# Fitting an antibody to a tRNA ligase C-terminal domain

Greasy side chains favor burial, while charged ones need water or a partner. A binder faced both demands on this His/Gly/Thr/Pro-type tRNA ligase C-terminal domain-containing protein from Gammaproteobacteria, where valines and leucine lay between acidic and basic residues. Every structure and binding outcome here was computed, not measured.

Target: MLPEWIHPLPVAIATVDESVINYADTLVDLLRLADLHVLTDHSNSSVARKIKRFHQMKIPNILLVGEQEMKTHQVALRRGKSVTTIEKTKLVEQLLAYRNV

Starting antibody Fv: VH: EVQLQESGPSLVKPSQTLSLTCSVTGDSVASGDWSWIRKFPGNKLEYMGYIDDDGDTDYHPSLKSRISITRDTSKNQYYLQLNSVTTEDTATYYCASDQEGVWGAGTTVTVSS VL: DIVLTQSPATLSVTPGDSVSLSCRASQSIIQALHWYQQKSHESPRLLIKYATKLMSGIPSRFSGSGSGTDFTLSINSVETEDFGMYFCQQLADEPSTFGGGTKLEIK

Folding the sequences together gives this model.
Amino acid sequence: MLPEWIHPLPVAIATVDESVINYADTLVDLLRLADLHVLTDHSNSSVARKIKRFHQMKIPNILLVGEQEMKTHQVALRRGKSVTTIEKTKLVEQLLAYRNV
Amino acid sequence: EVQLQESGPSLVKPSQTLSLTCSVTGDSVASGDWSWIRKFPGNKLEYMGYIDDDGDTDYHPSLKSRISITRDTSKNQYYLQLNSVTTEDTATYYCASDQEGVWGAGTTVTVSS
Amino acid sequence: DIVLTQSPATLSVTPGDSVSLSCRASQSIIQALHWYQQKSHESPRLLIKYATKLMSGIPSRFSGSGSGTDFTLSINSVETEDFGMYFCQQLADEPSTFGGGTKLEIK
């Protein structure tokens, strides 16, 4: 498996539905300011199918965003099968920590 | 308004292949995700798999070795093939549009000698 | 696989009562949960998608809430047409899975 620091797309964002797209786009801006390449899936596909597609692309960090995450300024970070809730303000720090391992 | 209808045999012998057809009206099978779901005696539901707008499929891991979902866009139909059936495959089979959340009426298939 | 546990298994009520049906996931599914109604000899009918979004044509007495692992379907003032089975489905991880159902029946 390739180290995360050389992956061309280290982060992906999957939205639950269209109501959270604007919030997801604020995450895109945050990540790009930190020089992290990001791919989004704003389609009608289920969360499970979005995760499957990102896993096929070997993307190590998948951010899952629904209405609860938007209201509380959080994201659900999926790595493999593990899902953890992270505050938006800590997101870049956490992702950079994974990249340096 | 999308509508789905299952068709196929109601009785299949063990070790044979179960083949079902889903006929779709009101939407195109070339667009969206189209699934097969079955309901066992005792009301347990199992999501068997789907075919997406690109023609790609994904299947429940326990069925992966013997299931196939295909489609014919010219007939606006998609199909379930389940190989090597046993009595444990006795169930009511539904086709469904995942985007619309619409299911067919269901067809009961009994696997018996 | 993500396990969905629905409770109670059976709920006996009089028309006009308000009820809540529970669906609990074995791990976070965010809000990727659908609720279905199925009456005898009918196909399932989608009531609510993504935990809270009421489908067109479904009476406003139905509502959904929850995120993460704990989800509720509420029916305000049950009508006689509401009796039947209710299932939840998660769409957060493959394979998609269903709860065991709650039977809503007349007292």
């Amino acid at each position: 498996m390739l180290p995360e620091w050389i992956h061309p797309l280290p982060v992906a964002i999957a939205t639950v539905d269209e109501s959270v797209i604007n919030y997801a786009d604020t995450l895109v801006d945050l990540l790009r300011l930190a020089d992290l390449h990001v791919l989004t899936d704003h389609s009608n596909s289920s969360v499970a199918r979005k995760i499957k597609r990102f896993h096929q692309m070997k993307i190590p960090n998948i951010l899952l965003v629904g209405e609860q995450e938007m209201k509380t300024h959080q994201v659900a970070l999926r790595r493999g099968k593990s899902v953890t809730t992270i505050e938006k303000t800590k997101l870049v720090e956490q992702l950079l920590a994974y990249r340096n391992v | 308004e999308v509508q789905l209808q299952e068709s196929g045999p109601s009785l299949v012998k063990p070790s044979q292949t179960l083949s079902l057809t889903c006929s779709v009206t009101g939407d195109s099978v070339a667009s969206g995700d189209w699934s097969w779901i079955r309901k066992f005696p005792g009301n347990k539901l199992e999501y068997m798999g789907y075919i997406d707008d690109d023609g790609d499929t994904d299947y429940h891991p326990s069925l992966k070795s013997r299931i196939s979902i295909t489609r014919d866009t010219s007939k606006n139909q998609y199909y379930l093939q389940l190989n090597s059936v046993t009595t444990e495959d006795t169930a009511t089979y539904y086709c469904a549009s995942d985007q619309e959340g619409v299911w067919g009426a269901g067809t009961t298939v009994t696997v018996s000698s | 696989d993500i396990v969905l546990t629905q409770s109670p298994a059976t709920l006996s009520v009089t028309p006009g009562d308000s009820v809540s049906l529970s669906c609990r996931a074995s791990q976070s599914i965010i809000q990727a949960l659908h609720w279905y109604q199925q009456k005898s000899h009918e196909s399932p009918r989608l009531l609510i998608k993504y935990a809270t979004k009421l489908m067109s044509g479904i009476p406003s007495r139905f509502s959904g809430s929850g995120s993460g692992t704990d989800f509720t379907l509420s029916i305000n003032s049950v009508e006689t047409e509401d009796f039947g089975m209710y299932f939840c489905q998660q769409l957060a991880d493959e394979p998609s899975t269903f709860g065991g159902g709650t039977k809503l029946e007349i007292k």

Binder residues carry HC (heavy chain) or LC (light chain), numbered sequentially along each chain. Unprefixed residues are the target's. Each trial mutated the best binder so far, the working design, and was compared with it.

## The light-chain loops

In the first trial, LC Q31→N + LC S96→F was predicted to weaken binding greatly. LC Q31 had rested against V16 and E67, hydrogen-bonding to the E67 backbone, while LC S96 had no steady contact. The variant could not be docked confidently, leaving the cause unclear.

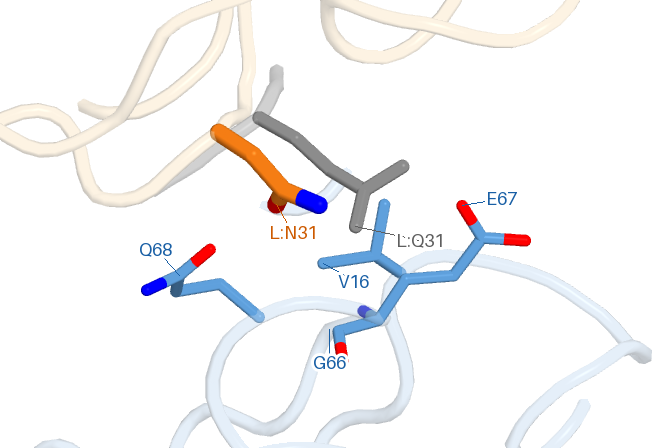
LC Q31→N near V16, G66, E67 and Q68, with the old side chain gray, the new one orange and target residues blue. Only one of the repeated predictions is pictured each time, with dashes for its possible hydrogen bonds; the discussion ignores those that don't recur across predictions.

Predicted affinity fell with LC K53→P + LC E94→G. LC K53 had formed salt bridges with D17 and E67 and a hydrogen bond with S19, none of which a proline side chain can offer. The binder docked differently, with the proline against P8 and H37. LC 94 made only glancing contacts either way.

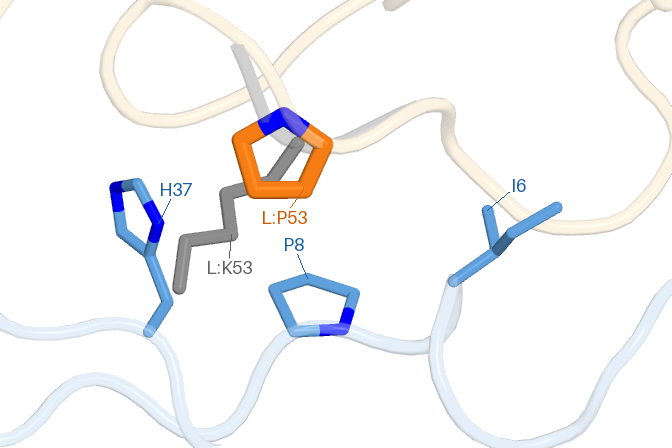
LC K53→P near I6, P8 and H37, with the earlier binder overlaid on the new pose.

The binder with LC I30→L + LC A92→F was expected to bind more tightly, and became the working design. LC L30 kept the contacts with V16 and L64 and added E69 and A76. Where alanine had only grazed the target, LC F92 lay against V47, L64 and V83 and formed a backbone hydrogen bond with A48. Fuller coverage of this hydrophobic patch probably outweighed losing LC Q31's packing on E67 and LC K53's salt bridge with D17.

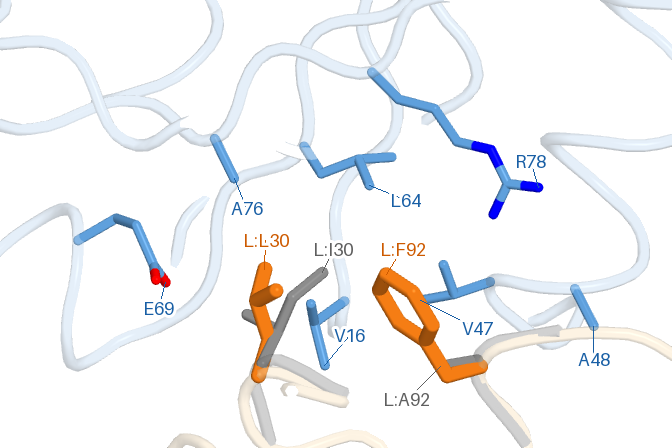
LC I30→L + LC A92→F amid V16, V47, A48, L64, E69, A76 and R78.

LC M55→V + LC E94→D strengthened binding in the models, and both mutations were carried forward. Neither residue at LC 55 touched the target steadily, and the shorter acid at LC 94 still only skimmed it, near A48 and K81. The contacts did not explain the gain.

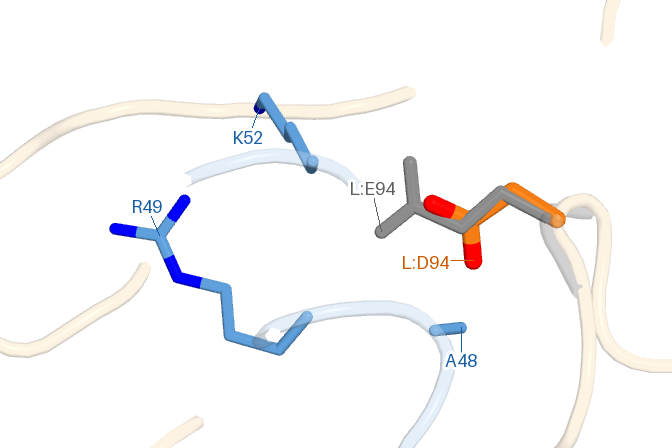
LC E94→D near A48, R49 and K52.

Predicted affinity was about the same with LC Q31→N alone, which was not kept. The shorter amide traded a hydrogen bond to the Q68 backbone for one to D17 and packed against V16, while LC F92 lost V83. This tolerance cast suspicion on LC S96→F in the first trial, although the background had since changed.

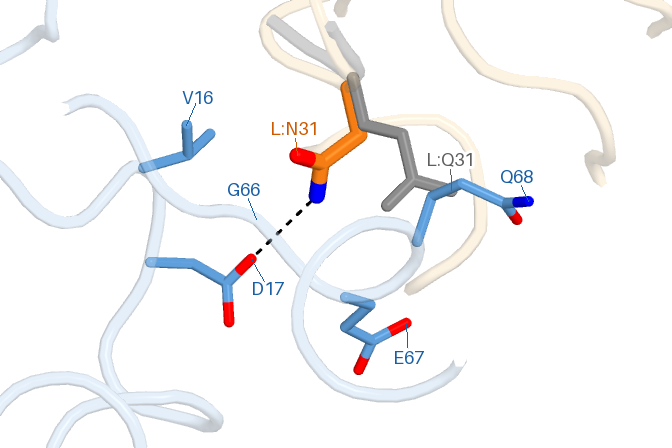
LC Q31→N among V16, D17, G66, E67 and Q68.

## Around the basic helix

A binder carrying HC D33→L + HC D56→A was expected to bind far more weakly. HC D33, initially salt-bridged to R49, only brushed it in the working design, and the leucine settled against S45. HC 56 made no steady contact either way, and LC F92 lost V83. Removing acids from loops facing the helix bearing R49, K52 and R53 may have reduced electrostatic attraction.

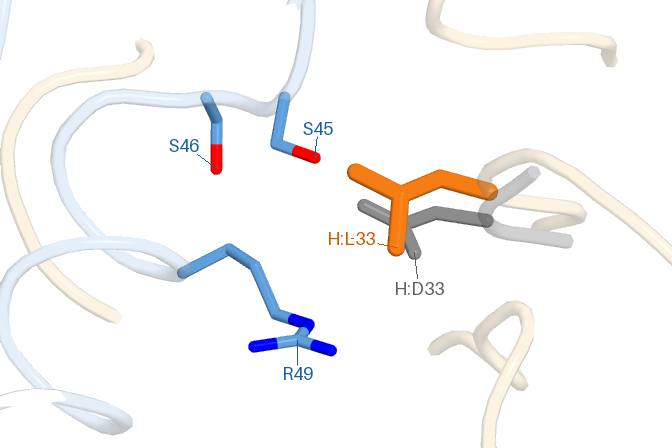
HC D33→L beside S45, S46 and R49.

LC L91→K + LC F92→P was predicted to weaken binding severely. Both original residues had hydrogen-bonded to A48 backbone to backbone, with LC L91 touching S46 and LC F92 covering the hydrophobic patch. No reliable pose emerged. Proline lacks a backbone NH and lysine would bring positive charge toward a basic helix, so either could have been responsible.

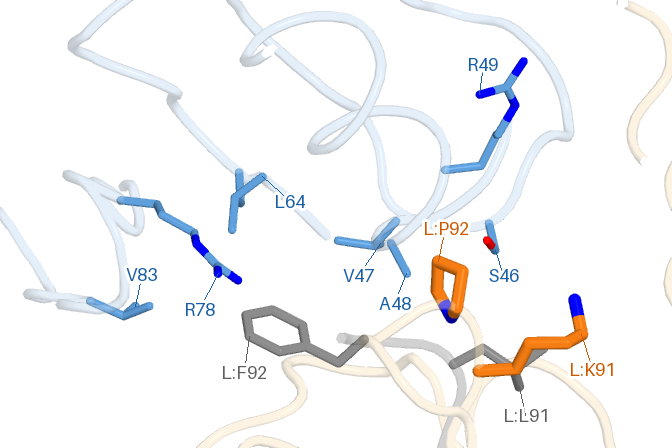
LC L91→K + LC F92→P overlaid on the earlier pose, near S46, V47, A48, R49, L64, R78 and V83.

Modelled affinity dropped with HC T57→I + LC Y50→W. HC 57 kept its backbone hydrogen bond with K52, while the tryptophan retained tyrosine's contacts with V16 and D17 and added S46. Extra contact brought no net benefit, and the loss had no clear structural cause.

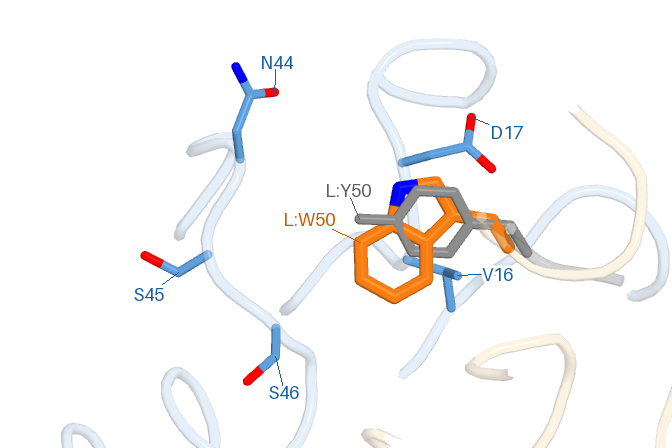
LC Y50→W beside V16, D17, N44, S45 and S46.

With LC L91→T, the binder was expected to hold the target more tightly, and this became the working design. Threonine gave up leucine's packing against S46 but preserved the backbone bond to A48. A small, polar side chain may have sat more comfortably beside that serine.

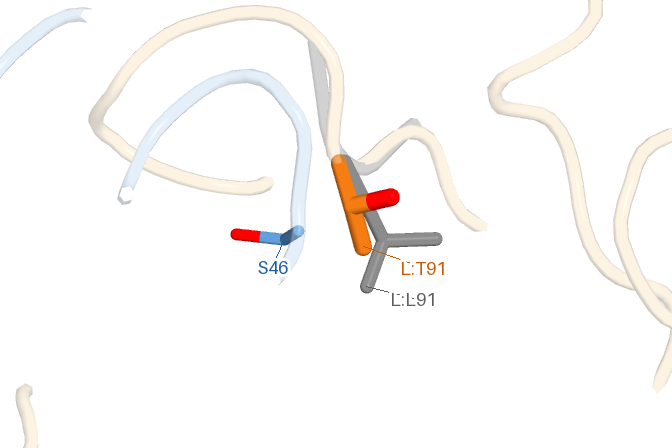
LC L91→T next to S46.

## The hydrophobic patch and its surroundings

The models predicted much weaker binding for LC A32→M + LC T52→Y. LC A32 had lightly touched V16 and V47, and LC T52 had grazed E67. Larger side chains may have crowded the interface, but without a trustworthy pose that remained a guess.

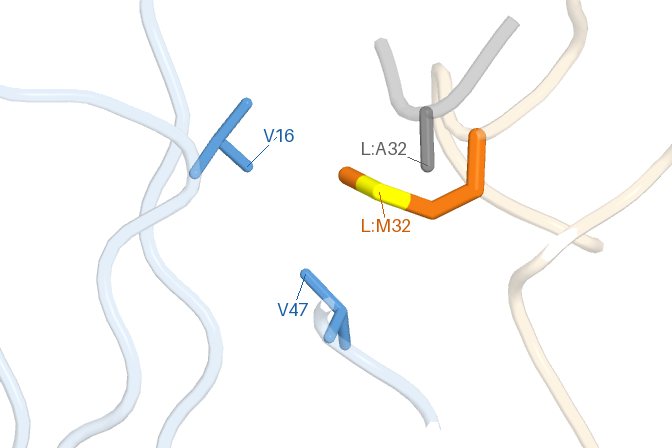
LC A32→M near V16 and V47.

Computed affinity declined with HC Q99→N + LC F92→L. Leucine held on to V47 and the A48 backbone bond but no longer reached L64 or V83, suggesting that it covered too little of the patch. HC 99 stayed marginal, near N44, while LC K53 gained a hydrogen bond to S19 and stopped packing on D17.

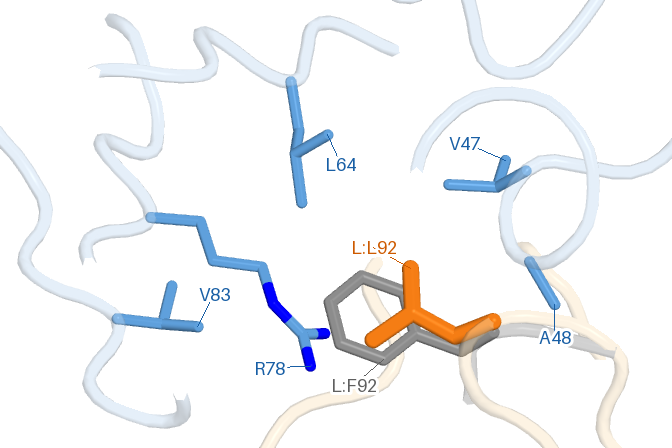
LC F92→L facing V47, A48, L64, R78 and V83.

## The heavy-chain loops and neighboring CDR-L3

The HC D53→E variant was expected to bind about as well as the working design, and was set aside. The longer acid lost aspartate's salt bridge with R53 and found no steady partner. That pairing apparently mattered little, at least while the negative charge remained.

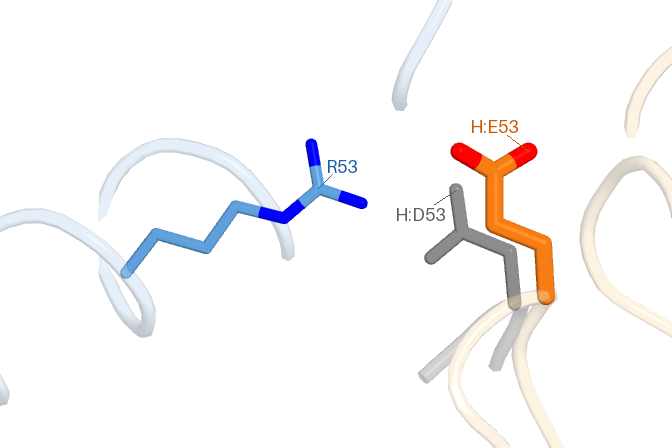
HC D53→E near R53.

HC Y50→I + LC T91→I was predicted to loosen binding. HC I50 still packed against R49 but lacked tyrosine's hydrogen bond, and HC D33 lost its salt bridge to that arginine. LC I91 touched S46 and added a backbone bond with V47 alongside that with A48, while LC K53 gained a bond to S19. Stripping R49 of polar partners was a plausible cost, as was restoring hydrophobic bulk at LC 91.

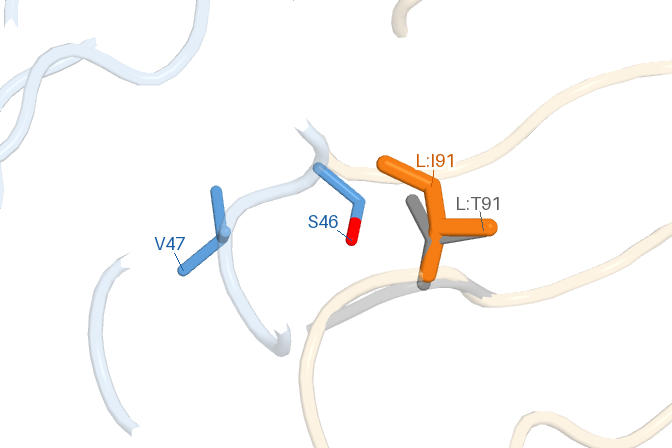
LC T91→I beside S46 and V47.

Predicted affinity was essentially unaltered by HC Q99→N alone, so it was not adopted. Glutamine had only skimmed N44 and S45, whereas asparagine hydrogen-bonded to N44. New contacts from LC Q31 to Q68 and LC K53 to S19 brought no evident benefit either. This pointed to LC F92→L as the harmful half of the earlier pair.

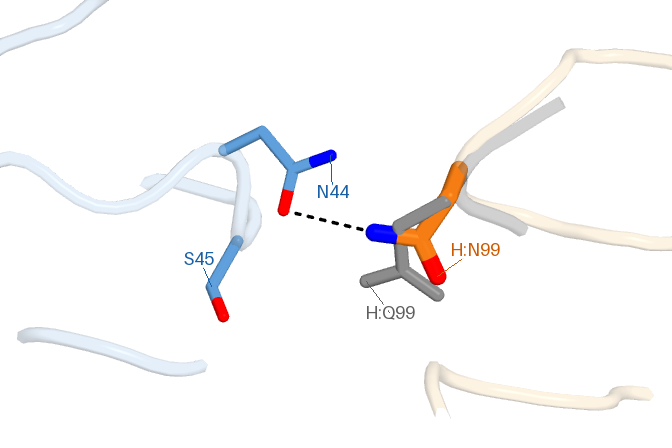
HC Q99→N near N44 and S45.

## The light-chain loops over V16

With LC Y50→I, the binder was expected to hold on about equally well, and the working design stood. Isoleucine packed against V16 and D17 as tyrosine had, though LC Q31 lost contact with G66. An aromatic ring seemed unnecessary here.

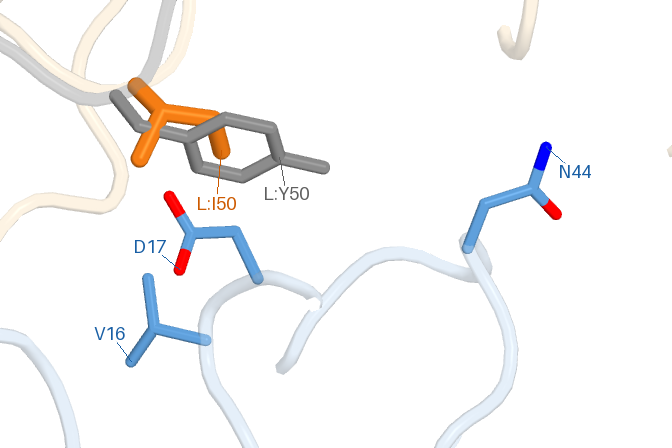
LC Y50→I beside V16, D17 and N44.

LC L30→V + LC F92→A was predicted to weaken binding drastically. Valine kept L64 but lost V16, E69 and A76, while alanine gave up both the ring's packing and the A48 backbone bond. New contacts from LC Q31 to E67, LC A32 to V47 and LC K53 to S19 did not compensate. Shrinking both residues probably left the hydrophobic patch poorly covered.

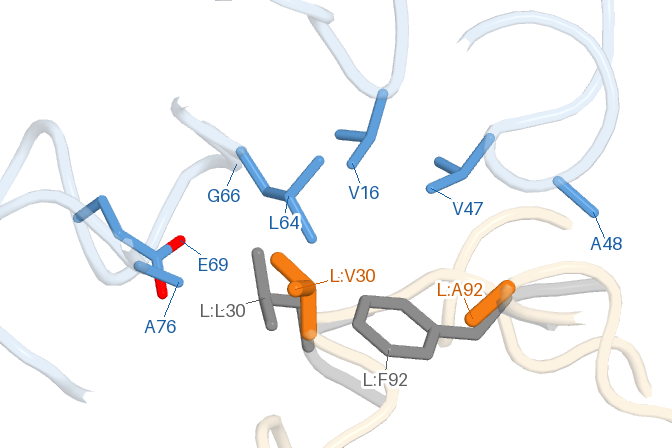
LC L30→V + LC F92→A amid V16, V47, A48, L64, G66, E69 and A76.

## The assembled interface

The best design carried LC I30→L + LC M55→V + LC L91→T + LC A92→F + LC E94→D. Its interface was modelled confidently, and it was predicted to bind far better than the starting antibody.

Final design: VH: EVQLQESGPSLVKPSQTLSLTCSVTGDSVASGDWSWIRKFPGNKLEYMGYIDDDGDTDYHPSLKSRISITRDTSKNQYYLQLNSVTTEDTATYYCASDQEGVWGAGTTVTVSS VL: DIVLTQSPATLSVTPGDSVSLSCRASQSILQALHWYQQKSHESPRLLIKYATKLVSGIPSRFSGSGSGTDFTLSINSVETEDFGMYFCQQTFDDPSTFGGGTKLEIK

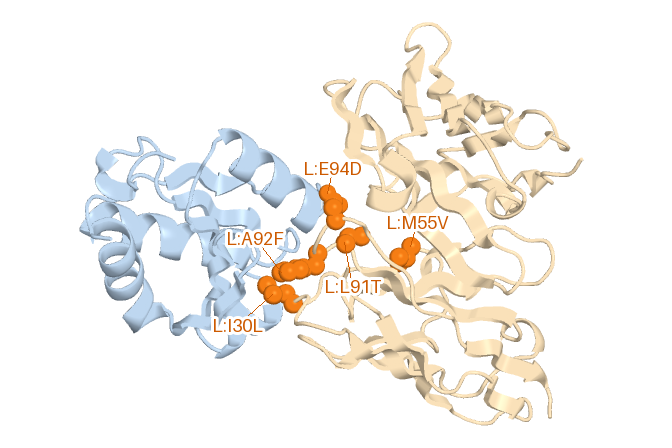
The final complex, with the target pale blue, the binder pale orange and side chains that differ from the start as orange spheres.

Above all, the predictions favored covering the patch formed by V16, V47, L64, A76 and V83, with leucine at LC 30 and phenylalanine at LC 92. Beside it, they favored a small, polar threonine at LC 91, with the backbones of LC 91 and LC 92 bonded to A48.

Around that core, the preferred model matched charges. HC D33 and HC D52 paired with R49, supported by the hydroxyl of HC Y50. HC D52 also reached R53, LC D93 met R78, and LC K53 faced D17 and E67. LC 31, LC 50, HC 53 and HC 99 each tolerated a substitution without gain.

The predictions argued against shrinking the hydrophobic pair. More tentatively, since these mutations came in pairs, they disfavored removing acids or hydrogen-bond partners near the basic helix, placing proline at LC 53 or LC 92, and adding bulk at LC 32, LC 52 or LC 96.